# A nanobody against an orphan protein from Pseudoalteromonas tunicata

The surface this nanobody covers on its target, an orphan protein from Pseudoalteromonas tunicata, includes a strand with backbone available for pairing, a hydrophobic patch, and a polar loop bearing threonine and glutamines. Every structure and binding effect described here comes from computation, not measurement.

Target sequence: MTHFKTKPHLAYVWVLLGLMTYLSFTQAMAEPLEQATMTLNPEQCIAMQQGQDCYVTVEINWQSAALLDVCLYANHTQQALFCWQNAQQGAFKQELKTNQNVDFALRSNNNSTPLATSQLKIAWVHKKKGKPRLSWRLF

Starting nanobody: QVQLQESGGGLVQAGGSLRLSCAASGNTIGDDNIGWYRQAPGKEREFVAAIFYDNLLFYADSVKGRFTISRDNAKNTVYLQMNSLKPEDTAVYYCASLDYDYWGQGTQVTVSS

Structure prediction before any mutation:
């Protein structure tokens, strides 16, 4: 007698395999890479004439849904202004004097791509062109 | 390769002034972006002030109105003028390149009551 009974658990095996595969896909789907938002207050620094320095204290705020280890940078520098560990939000006051826009970036420790960026924009009441030529060559 | 050397630290009474110098040697330090950082005992190093090549200036809120950063390109030197000093300003002060991982060895500033 060589007949083997079909085991009813073979149908459950296929269902369980499908469930386990489904659960594996859902459990293996990691959250997207952390995202953050960053805002400036104020967002502009207003000077009277084009080329004049503007002096401002900027409050920089960021927030994220995930806990992050991040640092704040200005103008693509290699040294951070401030760092947060295991945080979902942060605030930092930054006093600056500028005659150009200033870029801020929030970066994680092992990633050169920013999680968030913002820009302090300089604006002028009057757009004059009378700057001395020698002064524009300070670079 | 840039080499940075701080000087001008010392002991001063509260309300006094000191000027720190960050002298540079090697290539083009006068064109680099330079920052001052400080570290008090038992604390993390913190940002103090920075001067960019284009004269963009940054100051920590804690030194607002008391400290002034400047540069003399002819001497390849960045200065930190520290006025109205407080005991909380006591730290080792470092200058650093903001563009590279170059740090000076530090200079001690001690502000007594």
């Amino acid at each position: 007698m060589t007949h083997f009974k079909t085991k009813p658990h073979l149908a459950y095996v296929w269902v369980l395999l499908g469930l386990m595969t489904y659960l594996s896909f859902t459990q293996a789907m990691a959250e997207p890479l952390e995202q953050a938002t960053m805002t400036l207050n104020p967002e502009q620094c207003i000077a009277m004439q084009q080329g004049q320095d503007c002096y401002v204290t900027v409050e920089i705020n960021w927030q994220s849904a995930a806990l992050l280890d991040v640092c704040l940078y200005a103008n693509h520098t290699q040294q951070a202004l401030f760092c947060w560990q295991n945080a979902q939000q942060g605030a930092f006051k930054q006093e600056l004097k500028t005659n150009q826009n200033v870029d801020f970036a929030l970066r994680s420790n092992n990633n050169s791509t920013p999680l968030a960026t913002s820009q302090l924009k300089i604006a002028w009441v009057h757009k004059k062109k009378g700057k001395p030529r020698l002064s524009w060559r300070l670079f | 390769q840039v080499q940075l050397q701080e000087s001008g630290g010392g002991l001063v009474q509260a309300g006094g002034s000191l000027r720190l110098s960050c002298a540079a040697s090697g290539n083009t330090i006068g064109d680099d972006n330079i920052g001052w950082y400080r570290q008090a005992p038992g604390k993390e190093r913190e940002f103090v002030a920075a001067i960019f090549y284009d004269n963009l200036l940054f100051y920590a809120d804690s030194v607002k109105g008391r400290f002034t950063i400047s540069r003399d390109n002819a001497k390849n030197t960045v200065y930190l003028q520290m006025n109205s000093l407080k005991p909380e300003d006591t730290a080792v002060y470092y200058c650093a390149s903001l563009d590279y991982d170059y740090w000076g060895q530090g200079t001690q500033v001690t502000v007594s009551s």

Residues are numbered sequentially along each chain, without an antibody scheme. Initially, the binder's CDR2 pairs with the backbone of target Glu95 and Lys97, while CDR3 lies against the target loop from Thr77 to Gln79. All mutations are in the binder, and each candidate is built from and compared with the current lead.

## 1. Position 57

The first candidate has glutamate in place of Leu57, a CDR2 residue that rests against target Lys97 and pairs with its backbone. The mutation is predicted to be tolerated, and the starting design remains the current lead. Glutamate keeps both interactions and adds a salt bridge to that lysine, perhaps too exposed to solvent to bring a net gain.

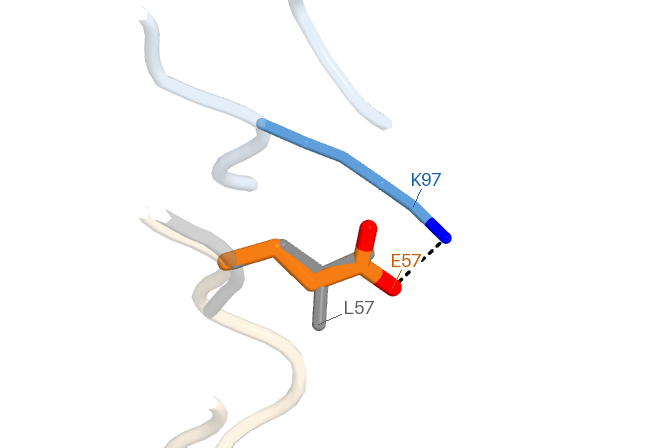
Glutamate in place of Leu57 beside target Lys97, with the old side chain gray, the new one orange and the target blue. Throughout, dashed lines are the polar contacts of just the one model drawn; the text follows the consensus of the predictions, so the two can differ.

## 2. Positions 54 and 55

Next come glycine in place of Asp54 and aspartate in place of Asn55, both in CDR2. The old aspartate only grazes target Asn99 and Gln100, and the asparagine grazes target Lys97.

Predicted binding is much stronger, and this becomes the current lead. Neither new residue makes substantial contact, but binder Asn33 now meets target Thr77, and binder Phe52 reaches target Ala74 and Leu81. Meanwhile, binder Leu56 loses target Thr98, and binder Leu57 releases target Lys97. Glycine may let the loop turn differently and reseat its neighbors, though the two mutations' effects cannot be separated.

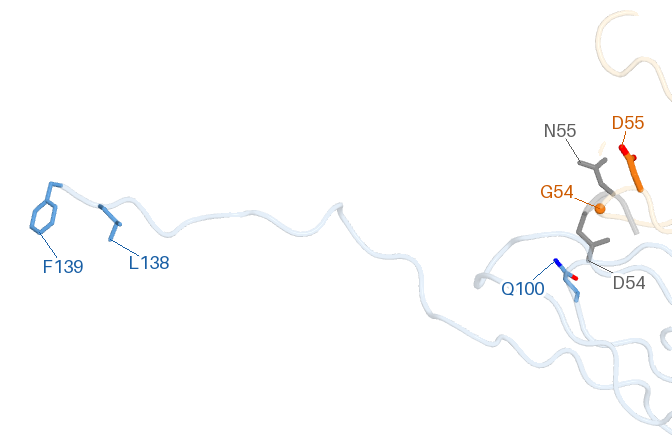
Glycine in place of Asp54 and aspartate in place of Asn55, with target Gln100, Leu138 and Phe139.

## 3. Positions 58 and 97

This candidate combines leucine in place of Phe58 with arginine in place of Ser97. The CDR2 phenylalanine covers target Ala74, Leu81, Phe92, Gln94, Leu96 and Phe104, while the CDR3 serine skims target Gln79.

Predicted binding is essentially unchanged, so neither is kept. Leucine retains only target Leu81, Gln94 and Leu96, and arginine remains peripheral. Binder Asn33 and Phe52 lose their recent gains, and binder Asp55 approaches the like-charged target Asp53. Binder Leu57 regains its pairing with target Lys97, which may offset those costs.

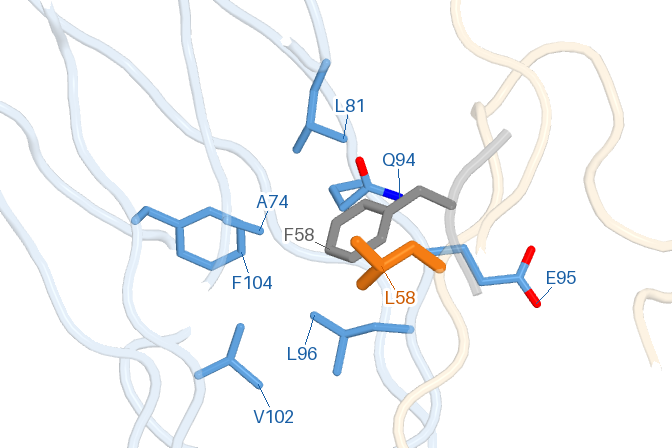
Leucine in place of Phe58, with target residues including Leu81, Gln94 and Leu96.

## 4. Position 57

Glutamate in place of Leu57 returns, now on a lead where the leucine only brushes target Gln94, Glu95 and Leu96. It is predicted to be severely damaging and is dropped. No reliable bound arrangement emerges, so contacts cannot explain the contrast with the first candidate. The mutation's effect appears to depend on the surrounding loop.

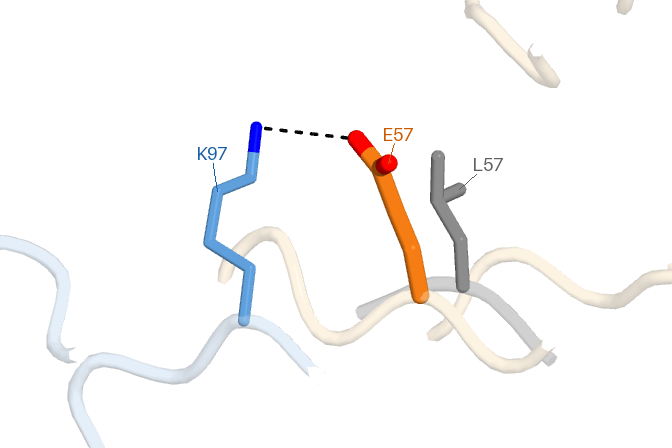
Glutamate in place of Leu57, shown with target Lys97.

## 5. Position 56

Here the mutation is serine in place of Leu56, whose side chain lies against target Leu96 and Val102. Predicted binding is far weaker, and leucine stays. The complex cannot be modelled with confidence, but a small polar side chain would plausibly leave these hydrophobic target residues poorly covered.

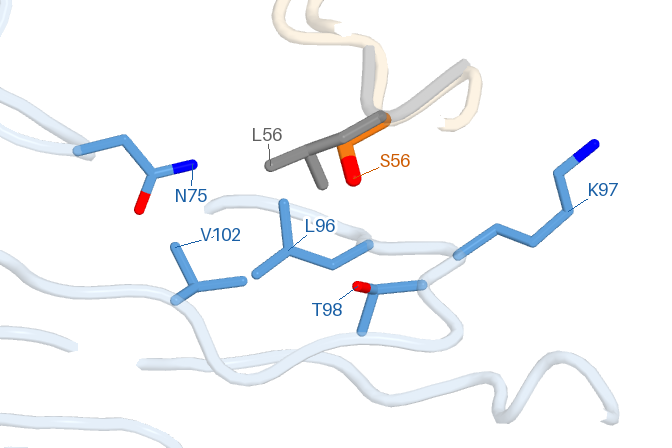
Serine in place of Leu56, overlaid on the current lead's pose near target Leu96, Thr98 and Val102.

## 6. Positions 53 and 98

Threonine in place of Tyr53 accompanies tyrosine in place of Leu98. Binder Tyr53, in CDR2, touches target Gln100. Binder Leu98, in CDR3, sits against target Thr77 and Gln79 and pairs with the backbone of target Gln78.

The combination is predicted to be very damaging and is discarded, with no dependable placement on the target. A ring at position 98 may crowd the target loop, or the shorter residue at 53 may give up useful packing.

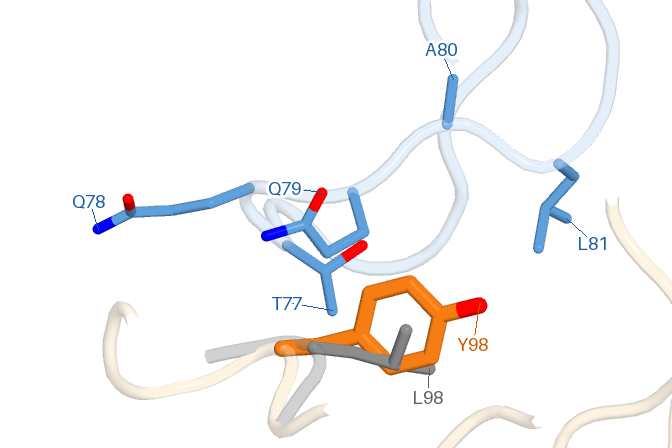
Tyrosine in place of Leu98, overlaid on the current lead's pose beside target Thr77 through Leu81.

## 7. Positions 52 and 54

This candidate carries valine in place of Phe52 and aspartate in place of Gly54. The CDR2 ring contacts target Ala74, Asn75, Thr77 and Leu81, whereas the glycine has no steady partner.

Predicted binding is much weaker, the binder's position is uncertain, and the current lead stands. Valine may be too short to replace the ring, and restoring aspartate may undo a favorable turn. Either or both could be responsible.

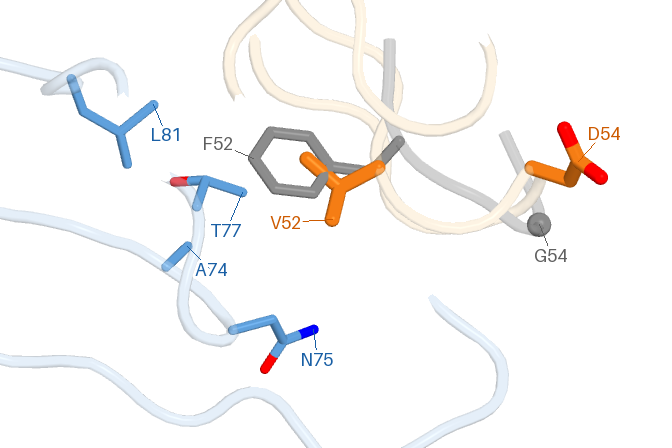
Valine in place of Phe52 and aspartate in place of Gly54, with target Ala74, Asn75, Thr77 and Leu81.

## 8. Position 58

Isoleucine in place of Phe58 replaces the ring that spans the target's hydrophobic patch, including Leu81, Phe92, Leu96 and Phe104. The mutation is predicted to be advantageous and is carried forward.

Isoleucine touches only target Gln94 and Leu96. However, binder Leu57 recovers its packing and backbone bond with target Lys97, and binder Leu56 trades target Leu96 for Thr98. Binder Phe52 and Tyr53 lose target Leu81 and Gln100, respectively. A beta-branched residue favors extended backbone and may steady the strand pairing. That could distinguish it from leucine, although leucine was tried only alongside another mutation.

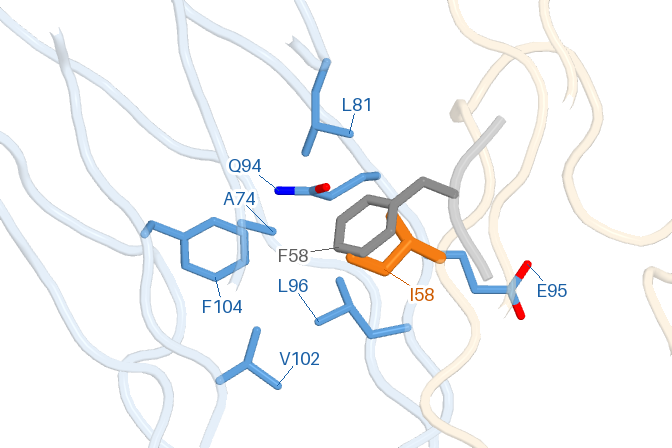
Isoleucine in place of Phe58, with target residues including Leu81, Gln94, Leu96 and Phe104.

## 9. Positions 56 and 59

Two CDR2 mutations come together: isoleucine in place of Leu56, which contacts target Thr98 and Val102, and lysine in place of Tyr59, which pairs with the backbone of target Glu95.

Predicted binding is stronger, making this the current lead. Isoleucine keeps leucine's contacts and adds target Gln100, while lysine preserves the backbone bond and lies against target Glu95. Beta branching and a positive charge near glutamate could each help, but no salt bridge is seen and neither mutation is tested alone.

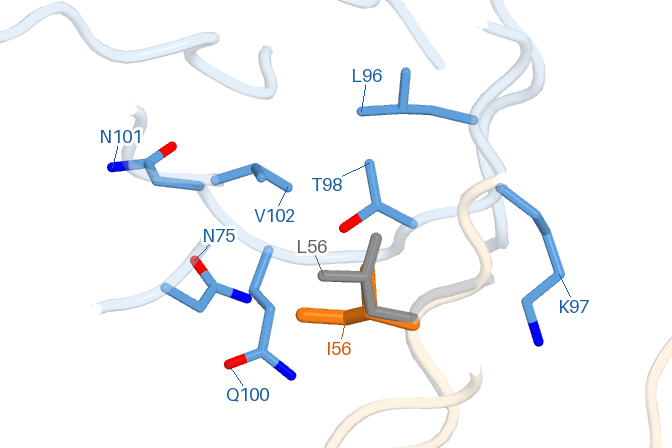
Isoleucine in place of Leu56, with target residues including Thr98, Gln100 and Val102.

## 10. Positions 54 and 55

Now we have leucine in place of Gly54 and tryptophan in place of Asp55. The glycine lightly brushes target Asn99 and Gln100, and the aspartate's backbone hydrogen-bonds to target Lys97.

The pair is predicted to be severely damaging and is not retained. There is no trustworthy complex to inspect, but two bulky residues may be incompatible with the turn that glycine and aspartate allow.

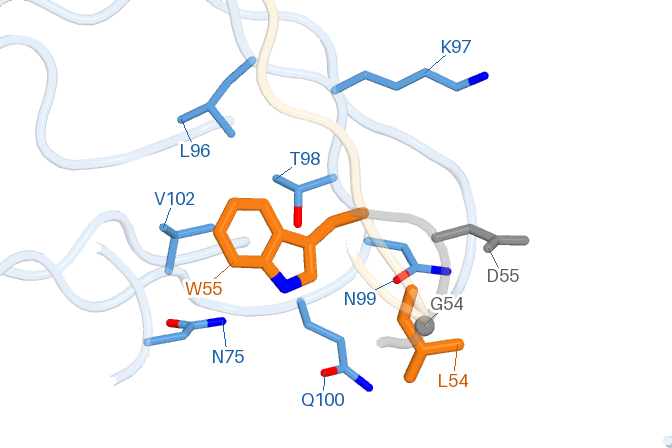
Leucine in place of Gly54 and tryptophan in place of Asp55, with target residues including Lys97, Asn99 and Gln100.

## 11. Positions 55 and 99

Proline in place of Asp55 is paired with asparagine in place of Asp99. The former aspartate bonds through its backbone to target Lys97, while the latter, in CDR3, hardly reaches target Thr77 and Gln78.

Predicted binding is far weaker, with no well-defined complex, so both aspartates stay. Proline restricts the backbone and lacks an amide hydrogen, making it a likely culprit, though the CDR3 mutation may contribute.

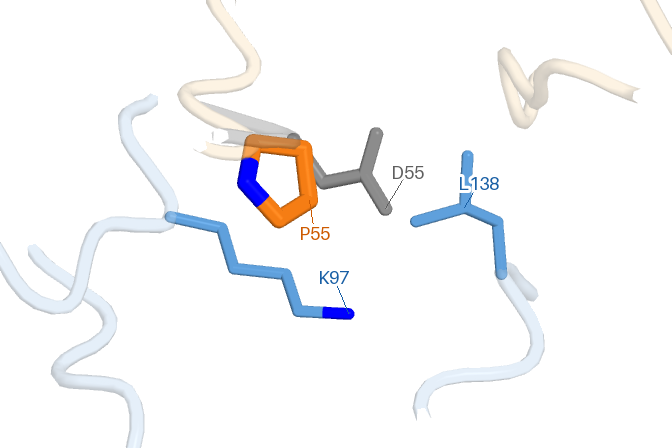
Proline in place of Asp55, with target Lys97 and Leu138.

## 12. Position 101

Tyrosine in place of Asp101 alters a CDR3 residue that only skims target Gln79. It is predicted to be tolerated, and the current lead is unchanged. The ring grazes target Gln78 and Gln79, and binder Ser97 gains a backbone hydrogen bond to the latter. This position seems too peripheral to matter much.

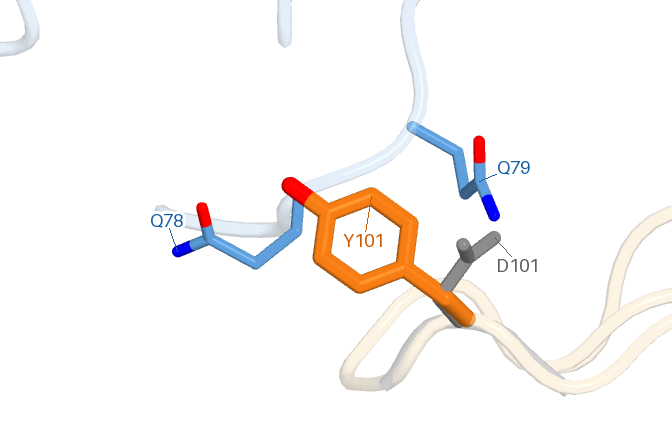
Tyrosine in place of Asp101, beside target Gln78 and Gln79.

## 13. Positions 52 and 98

This candidate has tryptophan in place of Phe52 and phenylalanine in place of Leu98. The old ring rests on target Ala74, Asn75 and Thr77. The leucine contacts target Thr77 and Gln79 and pairs with the backbone of target Gln78 and Gln79.

Together the mutations are predicted to be highly damaging, and both are dropped. The binder cannot be placed reliably. Both positions border target Thr77, where there may be little room for larger side chains.

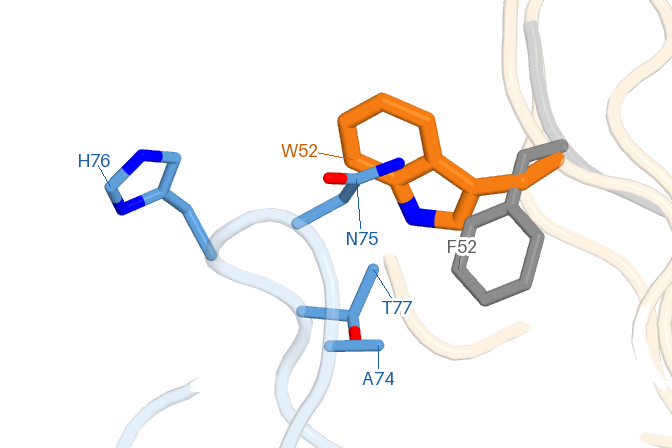
Tryptophan in place of Phe52, overlaid on the current lead's pose near target Ala74 through Thr77.

## 14. Positions 57 and 97

Tryptophan in place of Leu57 comes with leucine in place of Ser97. The old leucine lies along target Lys97 and pairs with its backbone, while the serine scarcely meets target Gln79.

Predicted binding stays about level, and neither is adopted. Tryptophan keeps the backbone bond and spreads over target Tyr55, Glu95, Leu96 and Lys97. Binder Ile58 gains target Phe104, while the new leucine remains marginal. The contacts do not explain why this extra packing brings no benefit.

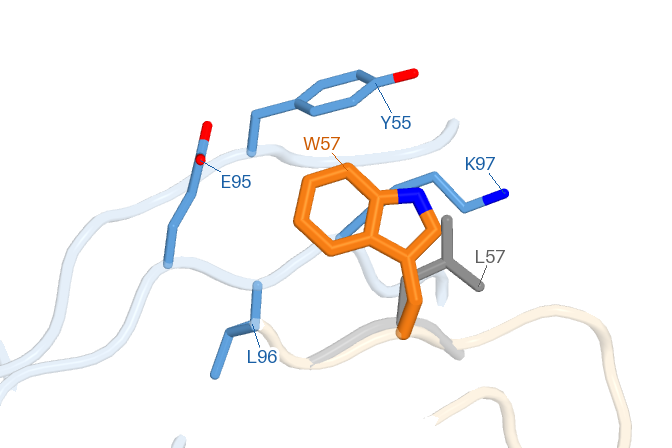
Tryptophan in place of Leu57, with target Tyr55, Glu95, Leu96 and Lys97.

## 15. Positions 33 and 98

Serine in place of Asn33, in CDR1, joins histidine in place of Leu98. Both old residues touch target Thr77, and the leucine also holds target Gln78 and Gln79 through backbone bonds.

Predicted binding is much weaker, no convincing complex forms, and the current lead is kept. A polar ring may fit poorly where leucine sits, although shortening the asparagine could also matter.

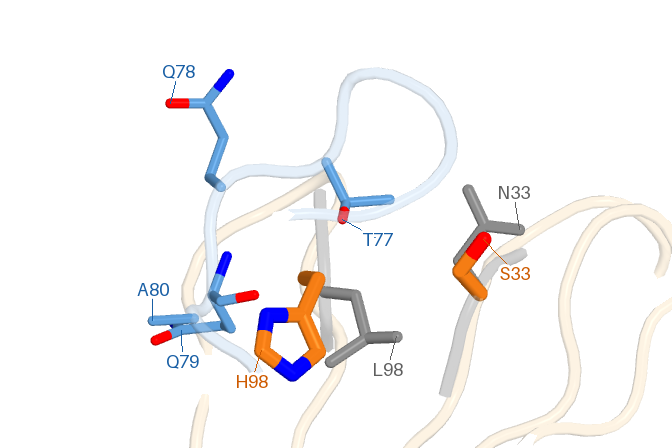
Serine in place of Asn33 and histidine in place of Leu98, overlaid on the current lead's pose beside target Thr77 through Ala80.

## What this target asks of a binder

The best design overall is candidate 9: QVQLQESGGGLVQAGGSLRLSCAASGNTIGDDNIGWYRQAPGKEREFVAAIFYGDILIKADSVKGRFTISRDNAKNTVYLQMNSLKPEDTAVYYCASLDYDYWGQGTQVTVSS

It carries Gly54, Asp55, Ile56, Ile58 and Lys59, all in CDR2. Its interface is confidently modelled, and its predicted binding is much stronger than the starting design's.

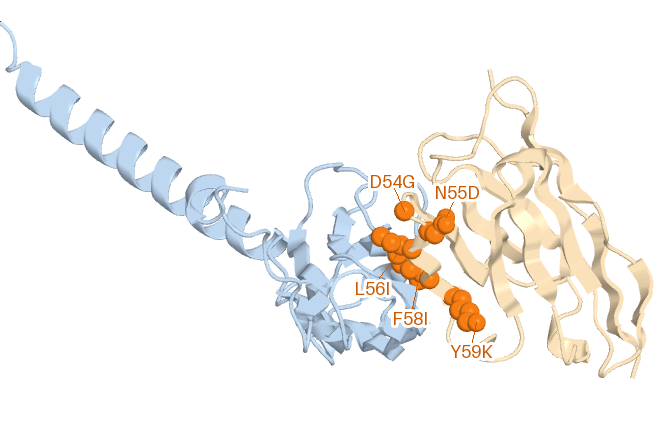
The final complex, with the target pale blue, the binder pale orange and the side chains that differ from the start as orange spheres.

The predictions favor backbone pairing from binder positions 57, 59 and 61 to target Lys97, Glu95 and Lys93. They prefer glycine and aspartate together at binder positions 54 and 55, then hydrophobic, beta-branched side chains at 56 and 58, facing target Val102 and Leu96. Binder Lys59 fits beside target Glu95.

Around target Thr77 to Gln79, they favor retaining binder Asn33, the Phe52 ring and the aliphatic Leu98, although these were changed only in double mutants. Binder Tyr37, Phe47, Tyr100 and Trp103 complete the contact with target Gln79 to Leu81 and remain untested.

In the binder, the predictions argue against serine at 56 and against glutamate at 57 alongside Gly54 and Asp55. Less conclusively, they disfavor bulk or proline in that turn, resizing Phe52, and rings at 98. Added contact alone does not reliably strengthen predicted binding.